# Antibody Fv changes against a DUF4854 protein

The target was a DUF4854 domain-containing protein from Lachnospiraceae, possibly a single domain of it. Its binding site combined hydrophobic helix and strand residues with polar and acidic neighbors.

Target sequence: MEDFVNSDIMQQQLETQLASLEGSGIALNLTAEDNKLIYNFTIEDADLSAALAADPSTLESSLQSQASTFESVASSLKAAVEVENPVVVVRYLDNTGAEIVAQEFAG

Starting Fv: VH: QVQLVQSGSELKKPGASVKVSCKASGYTFTDYDMHWVRQAPGQGLEWMGWIDTDTGEPTYADDFKGRFVFSLDTSVSTAYLQISSLKAEDTAVYYCARESKNKNSLDYWGQGTLVTVSS VL: DIVMTQSPLSLPVTPGEPASISCKSSQSHFAGIADLALLAWYLQKPGQSPQLLIYWGFQRYSGVPDRFSGSGSGTDFTLKISRVEAEDVGVYYCKQKGKLWAFGQGTKLEIK

Structure prediction before any mutation:
């Protein structure tokens, strides 16, 4: 998984995704762990972080609205990596790096 | 107490120019960008653009590139909207509004300036 | 260019009844929460300047009654008033922050 995250193709997609988020106050960092490709979204504003942490249902709804996107990524991983049962994990972190919500998506 | 106080109403003829002022008080002027919004009679709100109050760099919506100029005088905490070659269709109320960056919104608005362009 | 589309454009209501206003954005961000966090709602009461009502798509601005609530998913956003009062009359606008900002067309809320 780590080699795939560092591939030229994946880094080019990440660059496009980072450009989409520029100026939004939401940062993105991709990581790999075992069979997981992890999208780490950080909410940079402390007050917005506190508001979203107080009621995580807003982030949960936002994650569900993008389910097909991340399910599609997970489906593509089966052909792109050699690990068994690859999955995508999407995490929302507050401004200190603490997890607010996380959800797993499979192909 | 944050306030945005705009200059008074203007009655102009076609082809003239007008300069609307927006004086800010109660906060550090260069910490918050300033937006301009037009409302023609009986119509909705129309975003005209904004000016970076720290650098003085303006950004205009496409329909407002040309005869509309944003400027600043930071020594008196004032933003300006200048409209040249006035047309009857420029008749509107013009608002200034302050952007709160962490709220991604316009948190304080001026009282509006009516500009009337009539033959 | 971002286009914000509101519905309905006219909303007659009976006092004490709920109201709901929809706003839809023509564009989206890679993280859906960014679309919501960049959204605000404004109220322009008759003869007044617009005032901020909701920011981050869900957070009431200071002094806004708790009968107002905002929500959104993807590019679809909603402002709800649980029980309309006479003071709520006016035109409601959504607006999304972007490289170029865009207002919706407005929804005129009137008492039947």
């Amino acid at each position: 998984m780590e080699d795939f995250v560092n591939s030229d193709i994946m880094q080019q997609q990440l660059e496009t995704q980072l450009a989409s988020l520029e100026g939004s106050g939401i940062a993105l960092n991709l990581t790999a762990e075992d069979n997981k490709l992890i999208y780490n979204f950080t909410i940079e504003d402390a007050d917005l972080s506190a508001a979203l942490a107080a009621d995580p249902s807003t982030l949960e709804s936002s994650l569900q609205s993008q389910a097909s996107t991340f399910e599609s990524v997970a489906s593509s991983l089966k052909a792109a990596v050699e690990v068994e049962n690859p999955v995508v994990v999407v995490r929302y972190l507050d401004n200190t790096g603490a997890e607010i919500v996380a959800q797993e998506f499979a192909g | 107490q944050v306030q945005l106080v705009q200059s008074g109403s203007e009655l102009k003829k076609p082809g003239a120019s007008v300069k609307v002022s927006c004086k800010a008080s109660g906060y550090t002027f260069t910490d918050y960008d300033m937006h301009w919004v037009r409302q023609a009679p009986g119509q909705g709100l129309e975003w005209m653009g904004w000016i970076d109050t720290d650098t003085g760099e303006p950004t205009y919506a496409d329909d407002f590139k040309g005869r509309f100029v944003f400027s600043l005088d930071t020594s008196v905490s004032t933003a300006y909207l200048q409209i040249s070659s006035l047309k009857a269709e420029d008749t509107a109320v013009y608002y200034c509004a302050r952007e709160s960056k962490n709220k991604n919104s316009l948190d304080y608005w001026g009282q509006g300036t009516l500009v009337t362009v009539s033959s | 260019d971002i286009v914000m589309t509101q519905s309905p454009l006219s909303l007659p209501v009976t006092p004490g009844e709920p109201a709901s206003i929809s706003c839809k954005s023509s564009q989206s961000h890679f993280a859906g929460i960014a679309d919501l966090a960049l959204l605000a709602w404004y109220l322009q009461k008759p003869g007044q300047s617009p005032q901020l009502l909701i920011y981050w798509g869900f957070q009431r601005y200071s002094g806004v009654p708790d009968r107002f609530s905002g929500s959104g998913s993807g590019t679809d956003f909603t402002l709800k008033i649980s029980r309309v009062e006479a003071e709520d009359v006016g035109v409601y606008y959504c607006k999304q922050k972007g490289k170029l900002w865009a207002f919706g067309q407005g929804t005129k809320l009137e008492i039947k």

All structures and binding effects here were computed, and would need experiments to confirm them. Binder residues are marked HC (heavy chain) or LC (light chain), and unmarked residues belong to the target. Numbering is sequential along each chain.

Initially, CDR-L1 placed LC F30 and LC I33 against mostly hydrophobic residues, while LC W56 and LC F58 of CDR-L2 lay against the helical surface around L48.

## Design 1: LC A31->V

LC A31 rested against F41. Valine was predicted to be deleterious. It kept F41 and added Q66, but LC I33 lost I26 and LC W56 lost A51, suggesting that the branched side chain disturbed packing elsewhere.

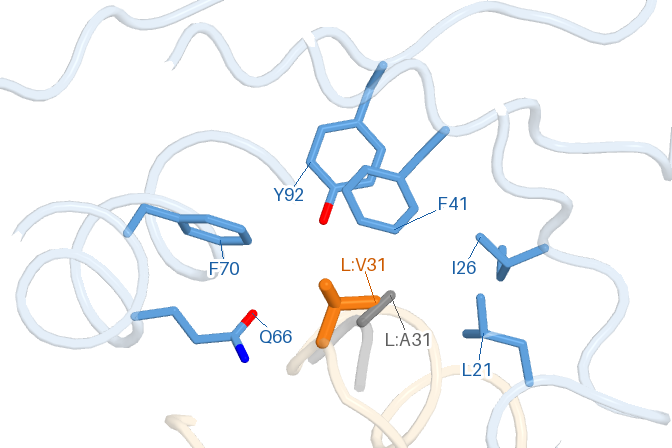
LC A31->V near F41 and Q66, with the old side chain gray, the new one orange and target residues blue. Throughout, dashed lines are the polar contacts of just the one model drawn; some don't hold up in repeat predictions, and the text doesn't count them.

## Design 2: HC N102->P

HC N102, in CDR-H3, grazed D45 and D47. The prediction for proline was deleterious. Only a faint D45 contact remained there; proline cannot donate hydrogen bonds and may have suited this acidic patch poorly.

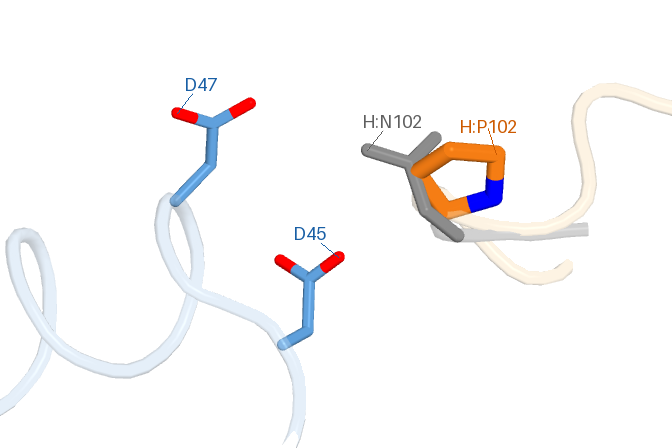
HC N102->P beside D45 and D47.

## Design 3: LC I33->H

LC I33 contacted I26, L52, L59 and Y92, and its backbone hydrogen-bonded to S62. Histidine was predicted to be strongly deleterious. No reliable pose emerged, so new contacts were unknown, but a polar ring plausibly fitted this hydrophobic cluster badly.

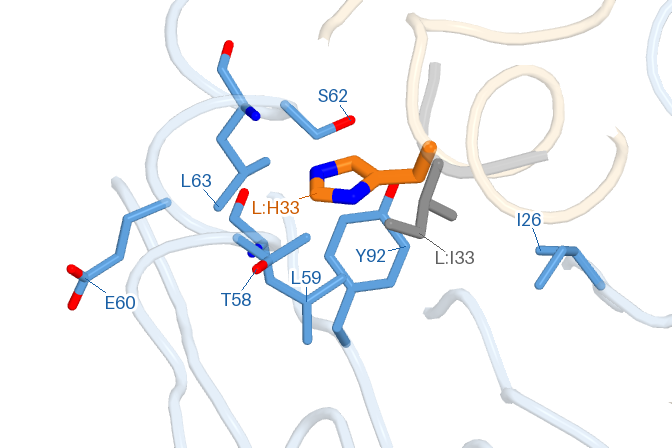
LC I33->H, overlaid on the parent's pose, near I26, L59, S62 and Y92.

## Design 4: LC A37->I

LC A37, in CDR-L1, scarcely reached L48. Isoleucine was predicted to be beneficial, and this design became the parent. The larger side chain met both I26 and L48, probably filling a hydrophobic gap between strand and helix. LC I33 meanwhile traded packing against L52 for S62.

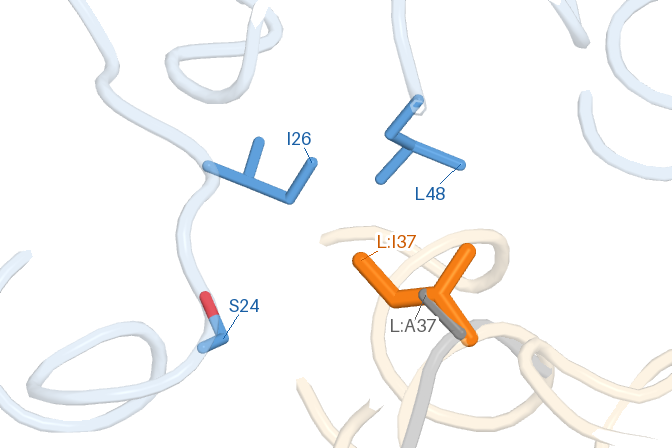
LC A37->I with S24, I26 and L48.

## Design 5: LC A31->L and LC F58->H

LC A31 touched F41, while LC F58 lay against A51, L52 and T58. Together, the changes were predicted to be strongly deleterious. The pose shifted: leucine only brushed Q17, histidine engaged just T58 through packing and a hydrogen bond, and LC I33 exchanged I26 and L59 for F41 and L63. Either change could have unsettled the hydrophobic fit.

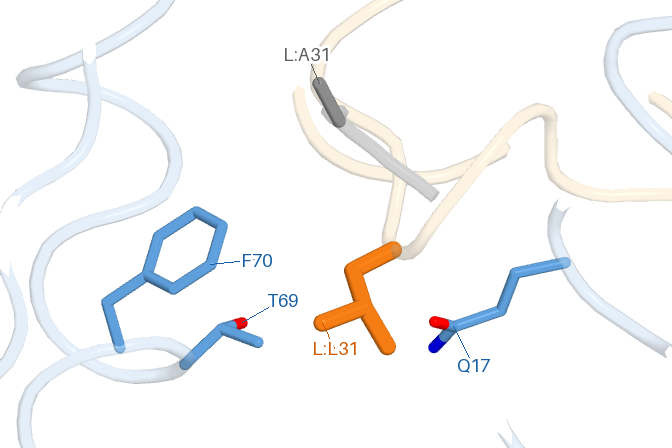
LC A31->L near Q17, T69 and F70, with the parent overlaid on the new pose.

## Design 6: LC H29->R and LC L38->N

In CDR-L1, LC H29 lightly touched S20 and Q66, and LC L38 leaned on S24. The pair was predicted to be beneficial and joined LC I37 in the parent. Arginine packed along S20 and S24, asparagine hydrogen-bonded to the S24 backbone, and LC A34 gained I26, although LC G32 lost its backbone bond to Q66. Polar side chains seemed to suit this serine-bearing edge, but neither change was tested alone.

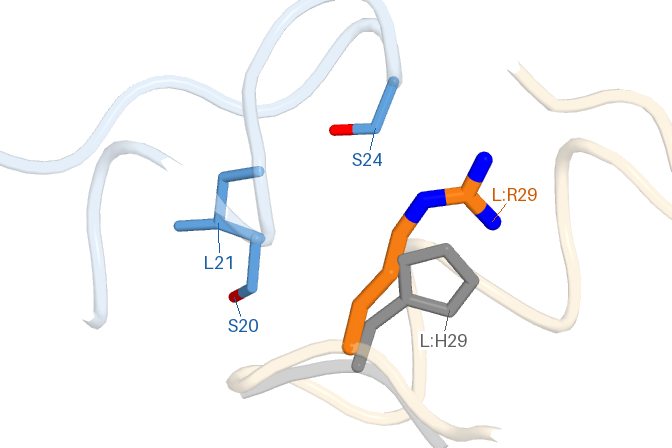
LC H29->R with S20, L21 and S24.

## Design 7: HC N102->Y

In this parent, HC N102 contacted D45 and hydrogen-bonded to D47. The predicted effect of tyrosine was strongly deleterious. It merely skimmed D45 and made no bond to D47, so the compact amide may have fitted the acidic patch more readily.

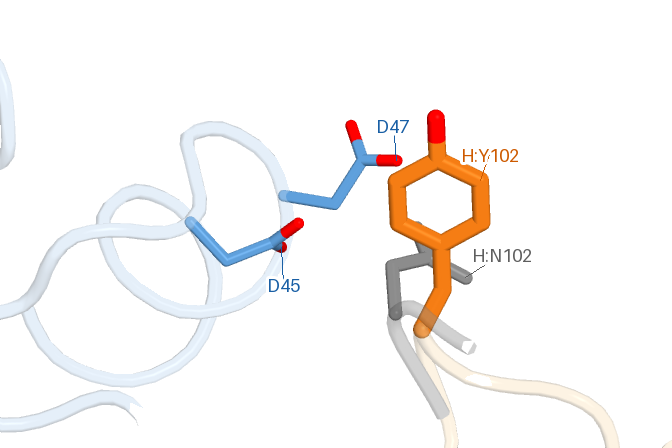
HC N102->Y beside D45 and D47.

## Design 8: LC F30->Q

LC F30 sat among Q17, L28, Y39, F41 and F70, with backbone hydrogen bonds to S20 and Q66. Glutamine was predicted to be highly deleterious. It retained only a trace of contact with Q17, and HC N102 lost D45 and D47. A polar amide presumably could not replace a phenyl ring in this aromatic pocket.

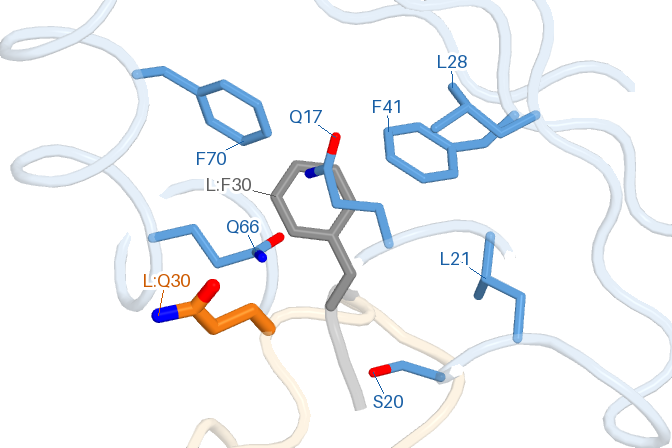
LC F30->Q among Q17, L28, F41 and F70.

## Design 9: LC R29->Q and LC I37->L

LC R29 lay along S20 and S24, and LC I37 bridged I26 and L48. This combination was predicted to be strongly deleterious. Glutamine hardly reached S20, leucine kept only L48, and both LC I33 and LC A34 lost I26. Shorter reach at the first position or altered branching at the second could have been responsible.

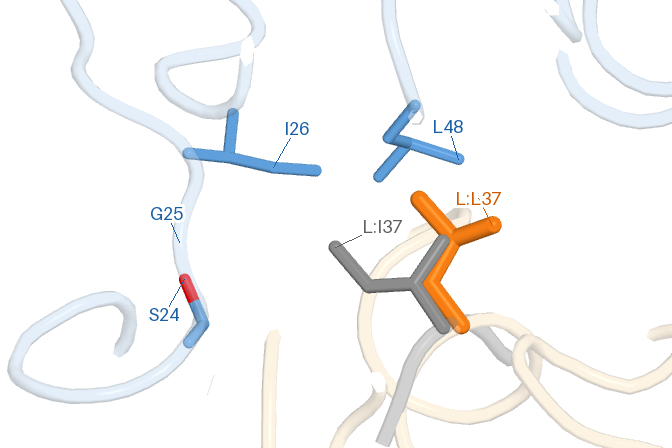
LC I37->L near I26 and L48.

## Design 10: LC F58->H

LC F58 covered L48, L52 and T58. On its own, histidine was predicted to be strongly deleterious. It packed against T58 and hydrogen-bonded to it, but left both leucines. The new bond apparently did not repay the lost hydrophobic contact, which may also have contributed in design 5.

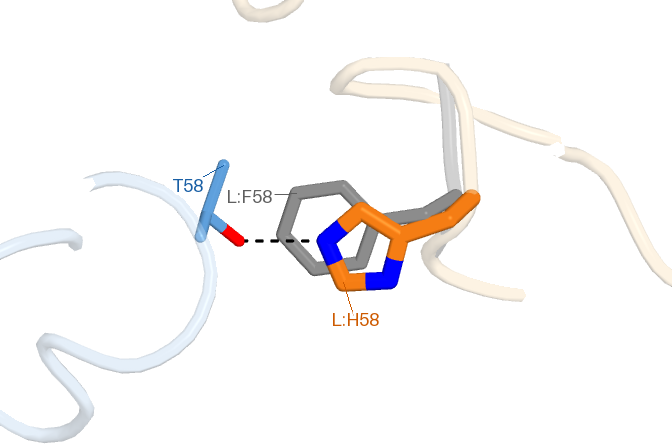
LC F58->H beside T58, with the parent overlaid on the new pose.

## Design 11: LC A34->D and LC F58->Q

LC A34, in CDR-L1, touched I26, and LC F58 met L48, L52 and T58. A strongly deleterious effect was predicted. Aspartate kept I26 and hydrogen-bonded to S24, while glutamine only hydrogen-bonded to T58. LC R29 lost both serines. Giving up the leucines or placing charge beside I26 may have outweighed the added bonds.

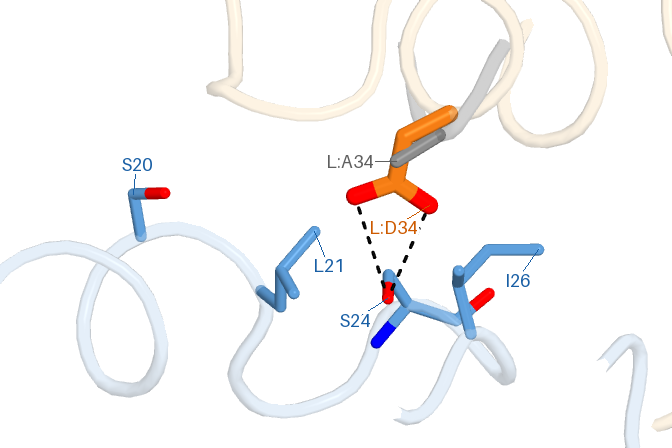
LC A34->D near S24 and I26.

## Design 12: LC F30->L and LC A31->L

LC F30 occupied the pocket lined by Y39, F41 and F70, with LC A31 also on F41. The two leucines were predicted to be highly deleterious. LC L30 instead met S20 and L21, while LC L31 contacted F41 and F70. Hydrophobicity alone seemed insufficient; the shape of a ring followed by a small residue probably mattered.

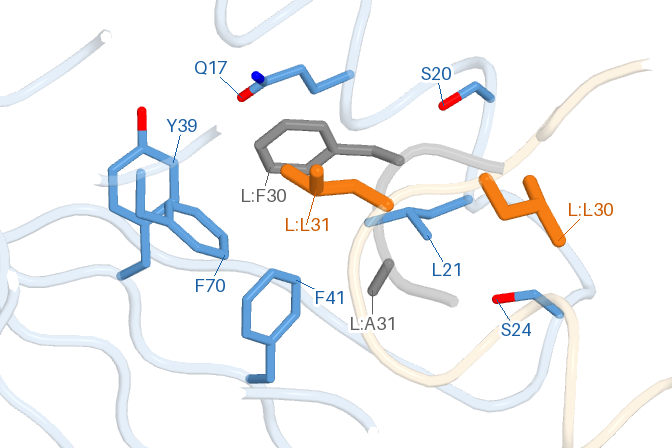
LC F30->L and LC A31->L with S20, L21, F41 and F70.

## Design 13: LC R29->K

LC R29 spanned S20 and S24. Lysine was predicted to be deleterious. It kept only S24, and LC A34 lost I26. Since the charge was conserved, arginine's reach and broad guanidinium group likely counted.

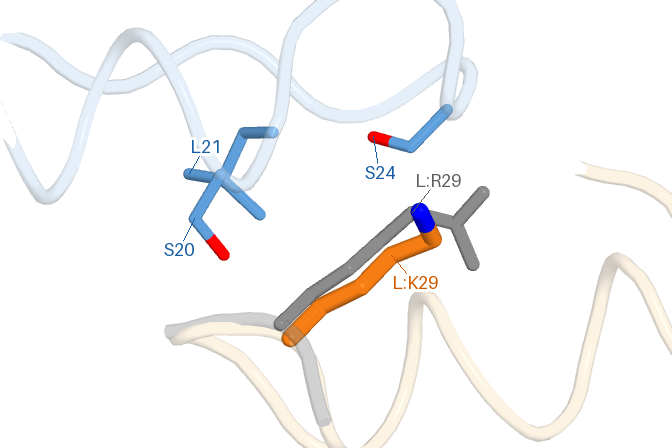
LC R29->K with S20, L21 and S24.

## Design 14: HC N102->Y and LC R29->T

HC N102 engaged D45 and D47, while LC R29 touched S20 and S24. Changing both was predicted to be strongly deleterious. Here tyrosine retained both aspartates and the D47 hydrogen bond, so its contacts did not explain the result. Threonine reached only S20, and LC N38 lost its bond to S24, suggesting a loosened edge, though the two effects could not be separated.

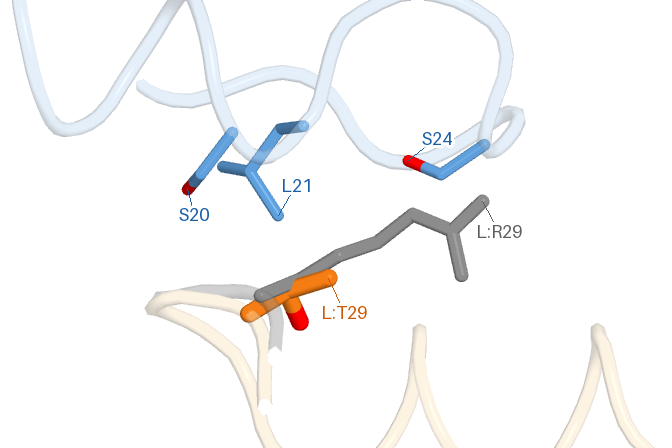
LC R29->T with S20, L21 and S24.

## Design 15: LC A31->G

The methyl group of LC A31 contacted F41. Removing it was predicted to be deleterious. Glycine only grazed Q66, LC R29 lost both serines, and LC F30 exchanged Q17 for G23 and S24. With valine also disfavored, alanine seemed large enough to steady the loop without crowding it.

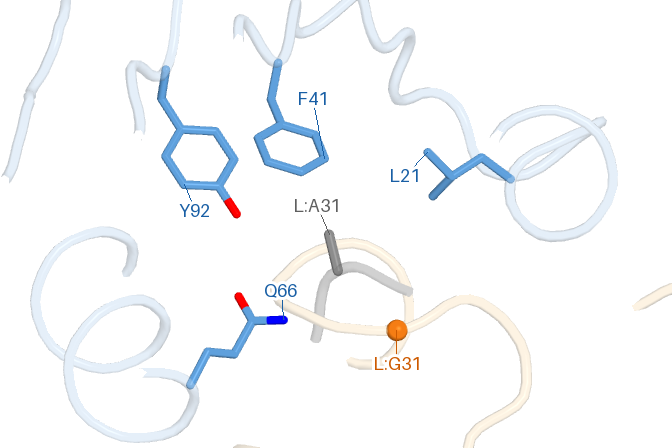
LC A31->G near F41 and Q66.

## Design 16: LC I37->V and LC F58->M

LC I37 touched I26 and L48, and LC F58 rested on L48, L52 and T58. The prediction for this pair was deleterious. Valine held only L48, and methionine just brushed L52. Both were hydrophobic but probably covered the surface less fully.

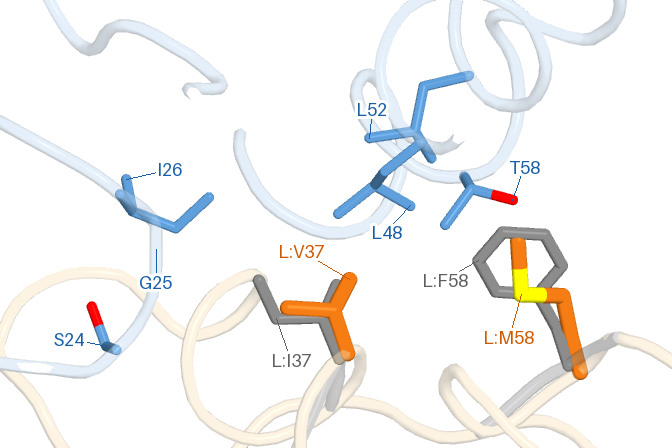
LC I37->V and LC F58->M with I26, L48, L52 and T58.

## Design 17: LC I37->A

LC I37, lying between I26 and L48, was returned to alanine. The reversion was predicted to be strongly deleterious. Alanine scarcely met L48, HC N102 lost both aspartates, and LC R29 lost S20. The isoleucine bridge may therefore have helped seat the wider interface.

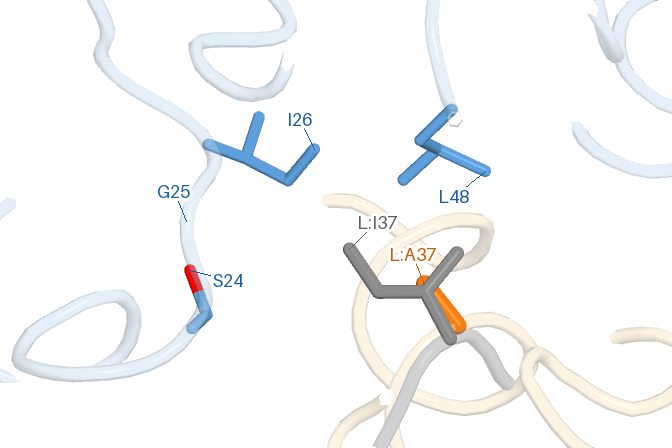
LC I37->A near I26 and L48.

## Design 18: LC R29->L and LC K99->F

LC R29 contacted S20 and S24, while LC K99, in CDR-L3, lightly touched E22. These changes were predicted to be highly deleterious. Leucine only skimmed S20, phenylalanine found no stable contact, and LC F30 lost its backbone bond to S20. Hydrophobic groups apparently offered little at this polar edge, though their separate effects were unknown.

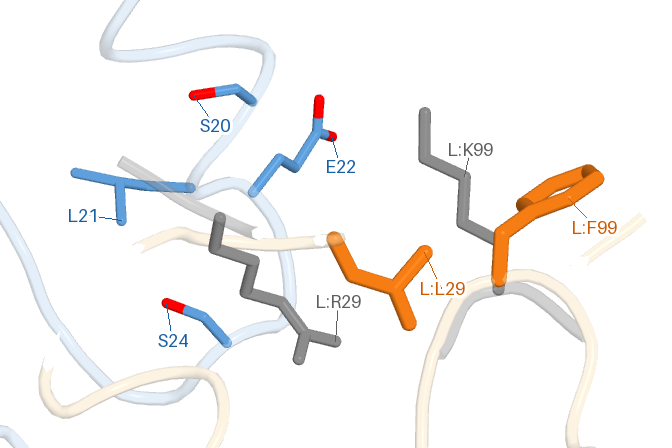
LC R29->L and LC K99->F with S20, E22 and S24.

## The final design

Design 6 was the best overall, carrying LC H29->R, LC A37->I and LC L38->N. Together these were predicted to be strongly beneficial relative to the start, and the interface was modelled with confidence.

Final Fv: VH: QVQLVQSGSELKKPGASVKVSCKASGYTFTDYDMHWVRQAPGQGLEWMGWIDTDTGEPTYADDFKGRFVFSLDTSVSTAYLQISSLKAEDTAVYYCARESKNKNSLDYWGQGTLVTVSS VL: DIVMTQSPLSLPVTPGEPASISCKSSQSRFAGIADLINLAWYLQKPGQSPQLLIYWGFQRYSGVPDRFSGSGSGTDFTLKISRVEAEDVGVYYCKQKGKLWAFGQGTKLEIK

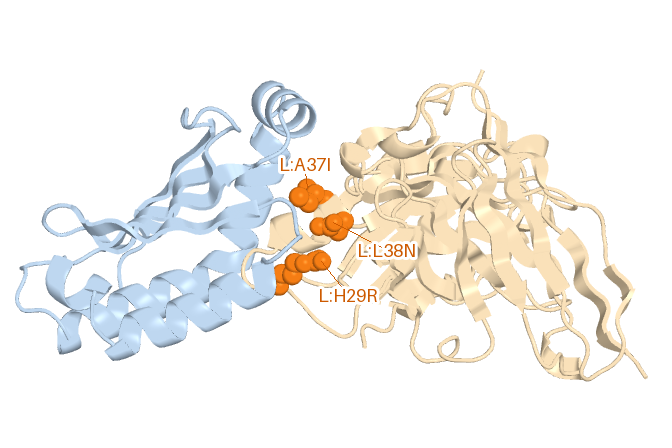
The final complex, with the target pale blue, the binder pale orange and side chains that differ from the start as orange spheres.

## What this target wants from a binder

The predictions favored a hydrophobic core built on CDR-L1: phenylalanine at LC 30 in the aromatic pocket, alanine at LC 31 against F41, and isoleucines at LC 33 and LC 37 around I26, the latter also reaching L48. In CDR-L2, phenylalanine at LC 58 was preferred over L48 and L52, alongside LC W56, which was never varied.

At the edges, they favored arginine at LC 29 along S20 and S24, paired with asparagine at LC 38, and asparagine at HC 102 beside D45 and D47.

They argued against polar side chains in the core, growing or shrinking LC A31, and trading hydrophobic coverage for a hydrogen bond. Even conservative swaps were disfavored, suggesting that shape and reach mattered as well as chemical class.